Mutations in a nanobody designed against the flagellar secretion chaperone FliS

The starting design was a nanobody modelled against a largely helical face of FliS from Paenibacillus. Every structure and outcome described here was computed, and none was measured in the laboratory.

Target sequence: MEQRAQNHYMTTQVQTASPGELTLMLYNGCIKFVKLAKSSIEQAKPDDKHQHIVRAQNIIEELQVTLNMEYDISKNLFSLYDYMLHLLNQSDMRKDVEPLIECLGLLTGLRDTWGEAVKEVKLNNKVSI

Starting nanobody: QVQLVESGGGSVQAGGSLRLSCAASGSIFDFSRMGWYRQAPGKQRELVAAIKLDGRTLYADFVKGRFTISRDNAKNTVYLQMNSLKPEDTAVYYCKAVPKFTNDDISMDSYWGQGTQVTVSS

This is the structural model for those sequences.
């Protein structure tokens, strides 16, 4: 019963995904790969570490390319994404978890902020209809 | 199967220009974005420029203003116009395509071309 309700919820999310929800999914995917990269360094698996870092970078690049640069806030966010790409590159070169820990903190903050915004938009849409 | 074929590389004097092309075969409009990366000997592969289907672009800081990425959707081709080339731009340039993704497949795997050599002599 609970598994069927969870599966229905996930199906509804896929069917109703919006650009904001896509962004949230990208943040979650990026967080996943940064955590995997950290684990790969801790287990001395440099090929796995590199693969996970590249995937995280591909996600951040997708987020950057999607920004509408006509807005000042987007310029700030673009610069933040550049910094995160730099952190990922530093970790990849140095096999160092510290830049990943910082990147993960930034990603988690961004993900949580976007998650609240997506929830608020959904609630407002239901109320105004 | 998707294949990416780069062309337009070669040797040029510093200050010169080159135009790289990347032709994609297969379902090119299924990609989220296409772009150019480069790798010099002993260095990591690094982003140069990317472009989405809707024309939005991304440039690395070191090439912004000198290079222009564009795409021709009818020809499934992406271009990199490279002006004011410097010896530091010497590298193998790779075309990359990133597929559309779903909630179930946010792996962000990508397709790569074979690479084209760009050599800039002083």

Residues are numbered sequentially along each chain, not by an antibody scheme. The binder's CDR3 laid Phe101, Ile106 and Met108 across a hydrophobic patch formed by target Leu22, Met25, Leu26 and Ile59, while CDR2 gathered around target Val65. Binder Arg33, Lys96 and Asp109 formed salt bridges with target Glu62, Glu61 and Arg55, respectively. Each mutant was made from the running best, initially this design, and compared with it.

Pro99→Thr, in the binder's CDR3, came out far ahead in the prediction and was carried forward. Neither residue had a stable contact with FliS, but the surrounding contacts changed. Binder Val98, Phe101 and Ser107 gained packing against target Asn58, Val14 and Phe33, respectively, while binder Asn103 left target Met25 and the Ser107 backbone lost its hydrogen bond to target Arg55. Proline restricts the backbone, so its replacement may have let the loop settle more favorably.

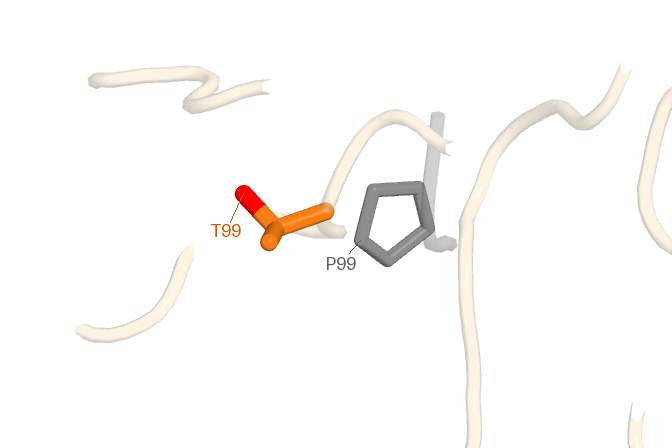
Binder Pro99→Thr, with the old side chain gray and the new one orange; target residues, blue in close-ups, are too distant to appear here. These views use one predicted model apiece and draw its polar contacts as dashes; the text counts only contacts that most of the models share.

With Val98→Leu, computed binding went down sharply. Both binder side chains rested against target Asn58, so the contacts did not explain the loss. Leucine is longer and branches farther from the backbone, and may have fitted this space less well than the compact valine.

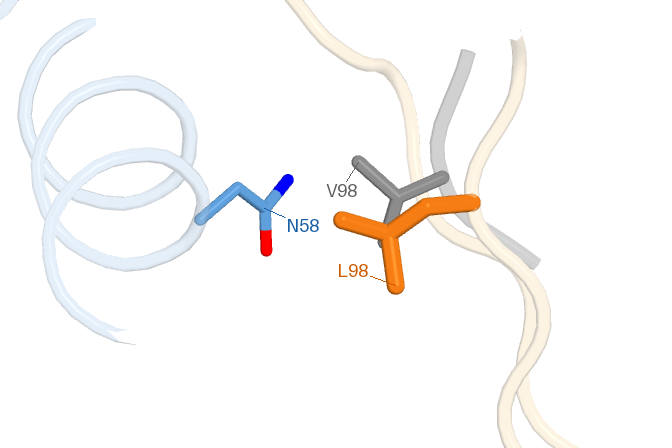
Binder Val98→Leu beside target Asn58.

Asn103→Thr in CDR3 was predicted to be tolerated, with essentially no change, and was not kept. The asparagine only grazed target Met10, and the threonine only grazed target Asn7. Exchanging small polar side chains at the edge of the interface apparently mattered little.

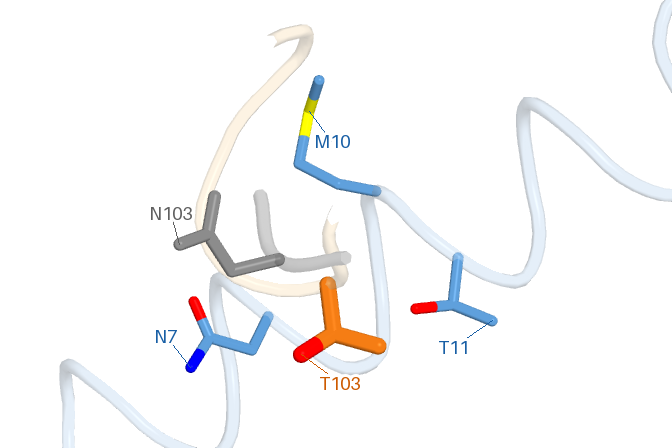
Binder Asn103→Thr with target Asn7, Met10 and Thr11.

Lys100→Met in CDR3 was computed to be favorable and joined the running best. The lysine had no persistent partner, whereas methionine lightly touched target Met10, Val14, Leu26 and Glu62. An uncharged, flexible chain plausibly suited these mostly hydrophobic surroundings. The nanobody also shifted: its Ile106 gained target Val14, its Ser107 exchanged packing against target Arg55 for a hydrogen bond, and its Phe101 lost target Val14 and Leu26.

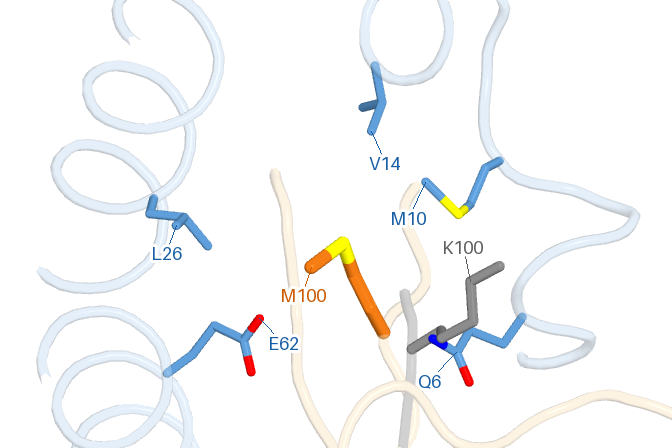
Binder Lys100→Met among target Gln6, Met10, Val14, Leu26 and Glu62.

The predicted effect of Thr99→Gln was negative, so threonine stayed. Glutamine likewise made no lasting target contact, but the pose changed. Binder Met100 and Phe101 gained packing, while binder Asp105 lost its salt bridge to target Lys32 and binder Ile106 lost target Val14. Position 99 thus seemed to act through loop shape, with the identity of the replacement mattering as well as the absence of proline.

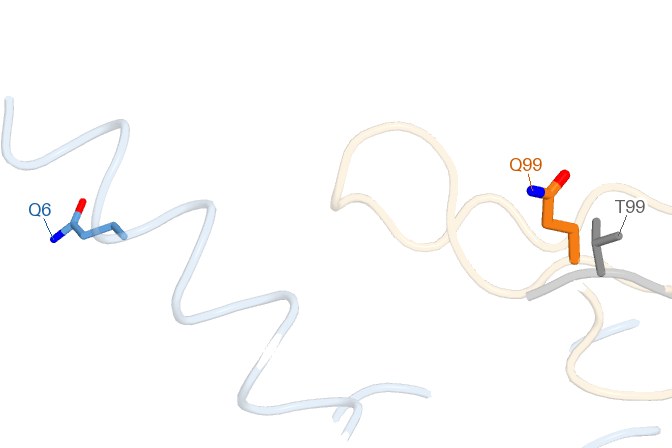
Binder Thr99→Gln with target Gln6.

Ala50→Phe in CDR2 came out behind in the prediction. Alanine had just reached target Val65, whereas the ring lay against target Glu61. Binder Arg33 lost its packing on target Val65, and binder Ser107 its hydrogen bond to target Arg55. A bulky nonpolar group beside a charged glutamate may have crowded the existing polar network.

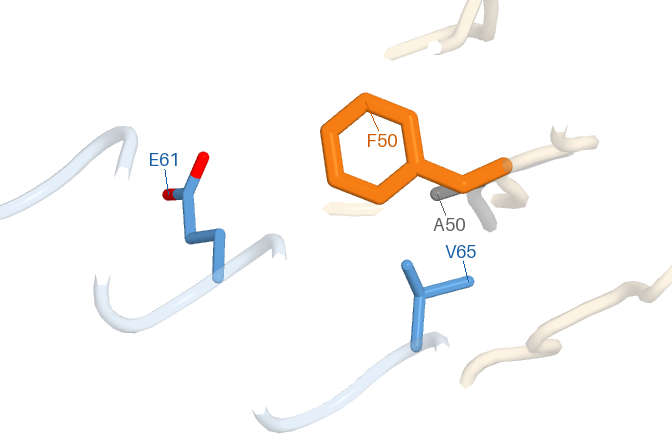
Binder Ala50→Phe near target Glu61 and Val65.

Phe29→Trp in CDR1 left computed binding about level and was not adopted. Phenylalanine had leaned on target His8, while tryptophan found no consistent partner. The salt bridge from binder Asp105 to target Lys32 and the hydrogen bond from binder Ser107 to target Arg55 also disappeared, suggesting that none of these interactions was essential.

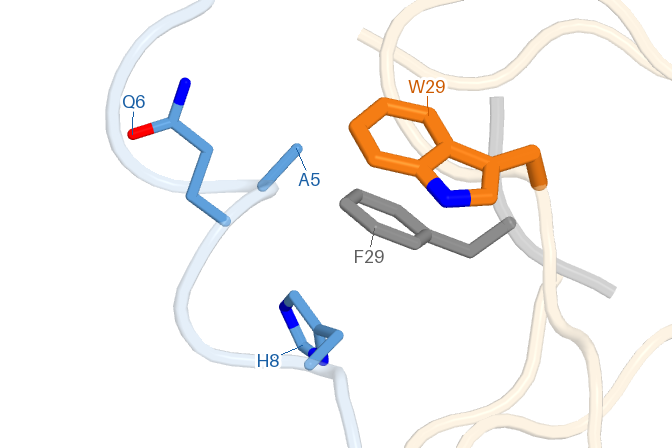
Binder Phe29→Trp with target Ala5, Gln6 and His8.

Ile106→Thr in CDR3 was predicted to be damaging. Isoleucine had nestled against target Val14, Met25 and Leu26; threonine, in a shifted pose, merely brushed target Gly29, Lys32, Phe33 and Ile59. Binder Asp105 also lost its hold on target Lys32. The smaller, more polar side chain probably could not cover the hydrophobic patch as isoleucine had.

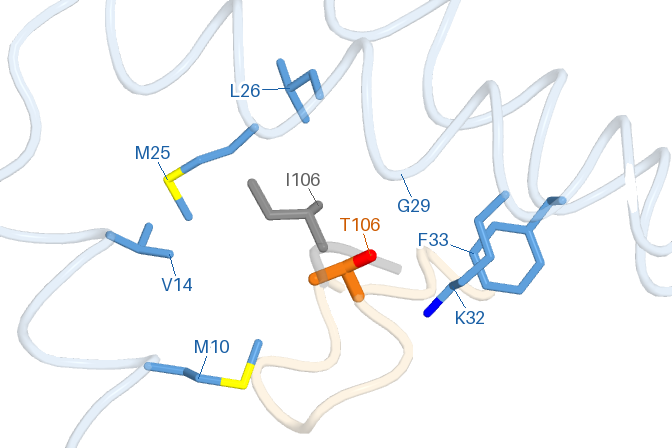
Binder Ile106→Thr amid target residues including Val14, Met25, Leu26, Lys32 and Phe33.

Phe29→Arg and Arg33→Leu, made together in CDR1, were computed to be unfavorable. Binder Arg33 had formed salt bridges with target Glu61 and Glu62 and a hydrogen bond to the target Asn58 backbone; leucine retained only packing against Glu62 and Val65. Binder position 29 lost target His8, and the pose moved, with binder Ile106 leaving target Val14 among other CDR3 changes. Losing the charge pairing was a plausible cause, especially as the His8 contact had seemed dispensable, but neither mutation was tested alone.

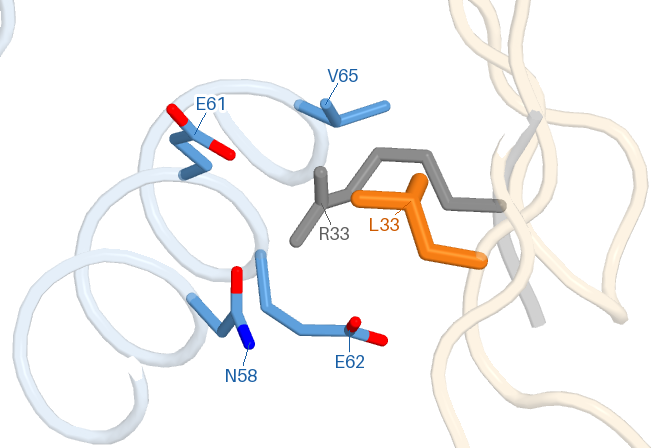
Binder Arg33→Leu facing target Asn58, Glu61, Glu62 and Val65.

Asn103→Leu made computed binding go down. Neither residue held a steady target contact in this comparison, yet the binder shifted and its Ile106 parted from target Val14. Since threonine had been tolerated, this loop position may prefer a small polar residue, although direct contacts offered no explanation.

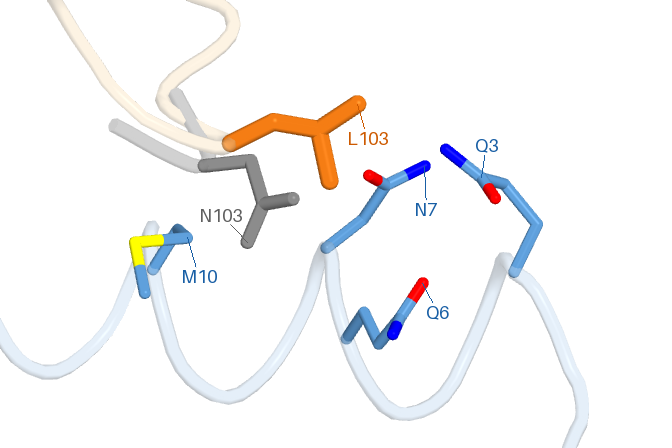
Binder Asn103→Leu with target Gln3, Gln6, Asn7 and Met10.

For Ser32→Asp in CDR1 combined with Phe101→Trp in CDR3, the predicted effect was roughly neutral, and the running best was unchanged. Serine had lightly touched target Glu62, and aspartate placed a like charge close to it. Phenylalanine had skimmed target Gln6 and Arg55, whereas tryptophan packed against target Asn7. Repulsion and added packing may have cancelled, or both may have been minor.

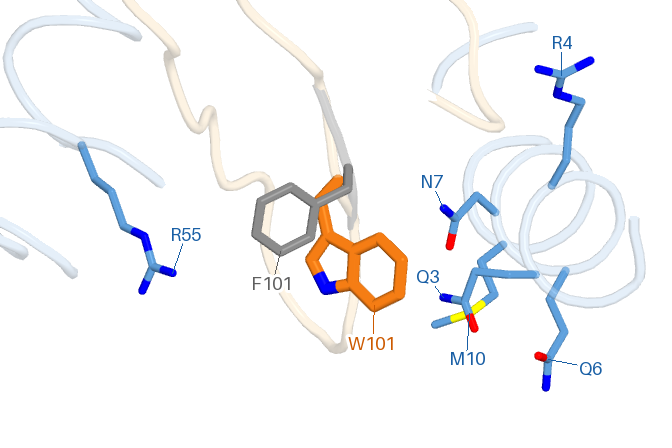
Binder Phe101→Trp with target residues including Gln6, Asn7, Met10 and Arg55.

The Met100→Ala mutant came out behind the running best in the prediction. Alanine kept none of methionine's light contacts with target Met10, Val14, Leu26 and Glu62. As the pose adjusted, binder Phe101 regained target Leu26, binder Ile106 moved from target Val14 to Gly29, and binder Ser107 lost its hydrogen bond to target Arg55. With lysine and alanine both behind methionine, the site appeared to favor length and nonpolar character together.

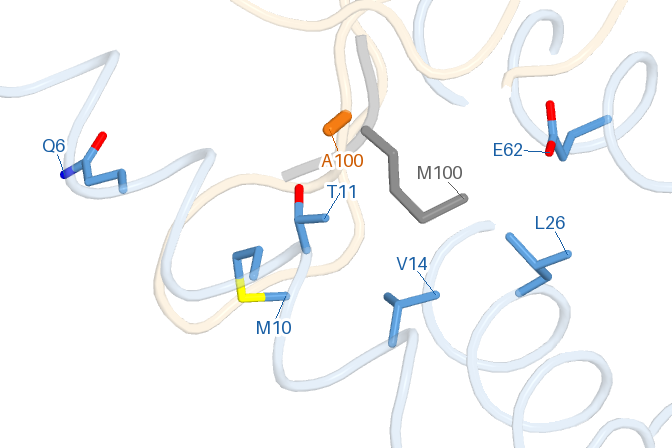
Binder Met100→Ala with target residues including Met10, Val14, Leu26 and Glu62.

Phe29→Ser together with Ser107→Thr was predicted to be advantageous, and both mutations were carried forward. Binder position 29 gave up target His8. In CDR3, threonine kept serine's contact with target Phe33 and packed against target Arg55 instead of hydrogen bonding to it, while binder Met100 settled onto target Glu62. The added methyl group may have improved the fit, but the gain could not be assigned to either mutation separately.

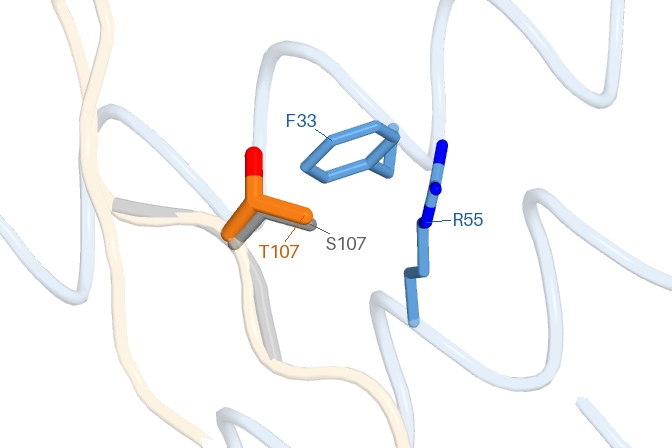
Binder Ser107→Thr beside target Phe33 and Arg55.

Leu58→Met in CDR2, paired with Ser110→Ala in CDR3, was computed to be strongly unfavorable. Methionine preserved leucine's contacts with target Val65 and Phe78 but traded Gln64 for Met69. Alanine, lacking a hydroxyl, lost serine's hydrogen bond to target Asn58. Binder Arg33 also lost its bond to the Asn58 backbone and its salt bridge to target Glu61. Disruption of this polar network could account for the drop, though each mutation's share remained unknown.

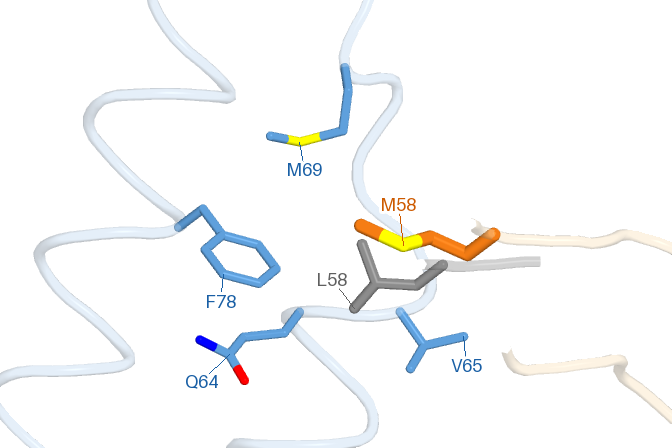
Binder Leu58→Met among target Gln64, Val65, Met69 and Phe78.

Lys52→Tyr in CDR2 had a large negative predicted effect. Lysine had formed a salt bridge with target Glu62 and lain along Val65, whereas tyrosine offered only a hydrogen bond to Glu62. Binder Thr102 gained target Tyr9, but binder Arg33 again lost its links to target Asn58 and Glu61. A neutral, rigid ring was probably a poor substitute for a flexible cation at this acidic site.

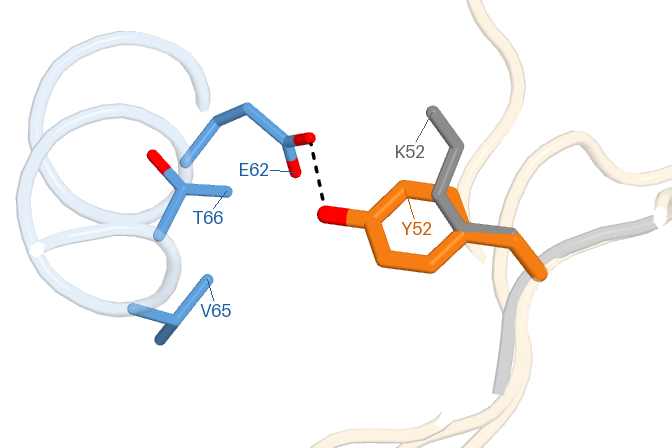
Binder Lys52→Tyr, with the old binder laid onto the new pose, near target Glu62, Val65 and Thr66.

The best design overall carried Phe29→Ser, Pro99→Thr, Lys100→Met and Ser107→Thr. It came out far ahead of the start in the prediction, and its interface was modelled with confidence.

Final nanobody: QVQLVESGGGSVQAGGSLRLSCAASGSISDFSRMGWYRQAPGKQRELVAAIKLDGRTLYADFVKGRFTISRDNAKNTVYLQMNSLKPEDTAVYYCKAVTMFTNDDITMDSYWGQGTQVTVSS

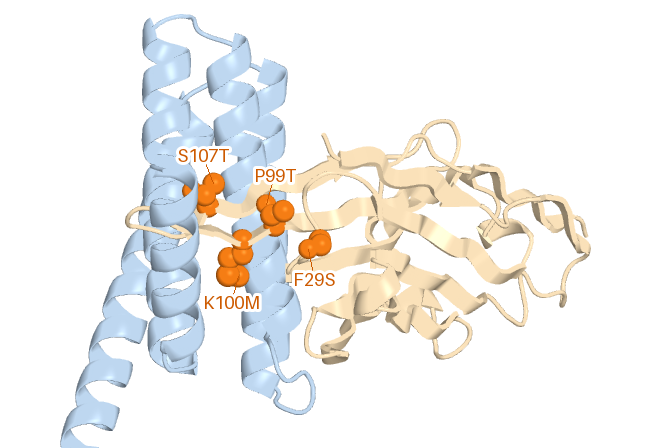
The final complex, with FliS pale blue, the nanobody pale orange and the side chains that differ from the start as orange spheres.

Taken together, the predictions favored a binder that met target Glu61 and Glu62 with positive charges, supplied by Arg33, Lys52 and Lys96, and target Arg55 with the acidic Asp109. Target Asn58 was held by hydrogen bonds from binder Arg33, Lys96, Ser110 and the Met108 backbone, with the compact Val98 alongside. Nonpolar surfaces were best matched by binder Ile106 on target Met25 and Leu26, a long Met100 on target Val14, Met108 on target Ile59, and Leu58 on target Val65 and Phe78. The favored binder also had threonine at 99, apparently for loop shape, threonine at 107 against target Phe33 and Arg55, and a small polar residue at 103; it needed no aromatic ring at 29. The predictions argued against extra bulk at binder positions 50 and 98, smaller side chains at 100 and 106, and changes that weakened the charged and hydrogen-bonded network around target Asn58, Glu61 and Glu62.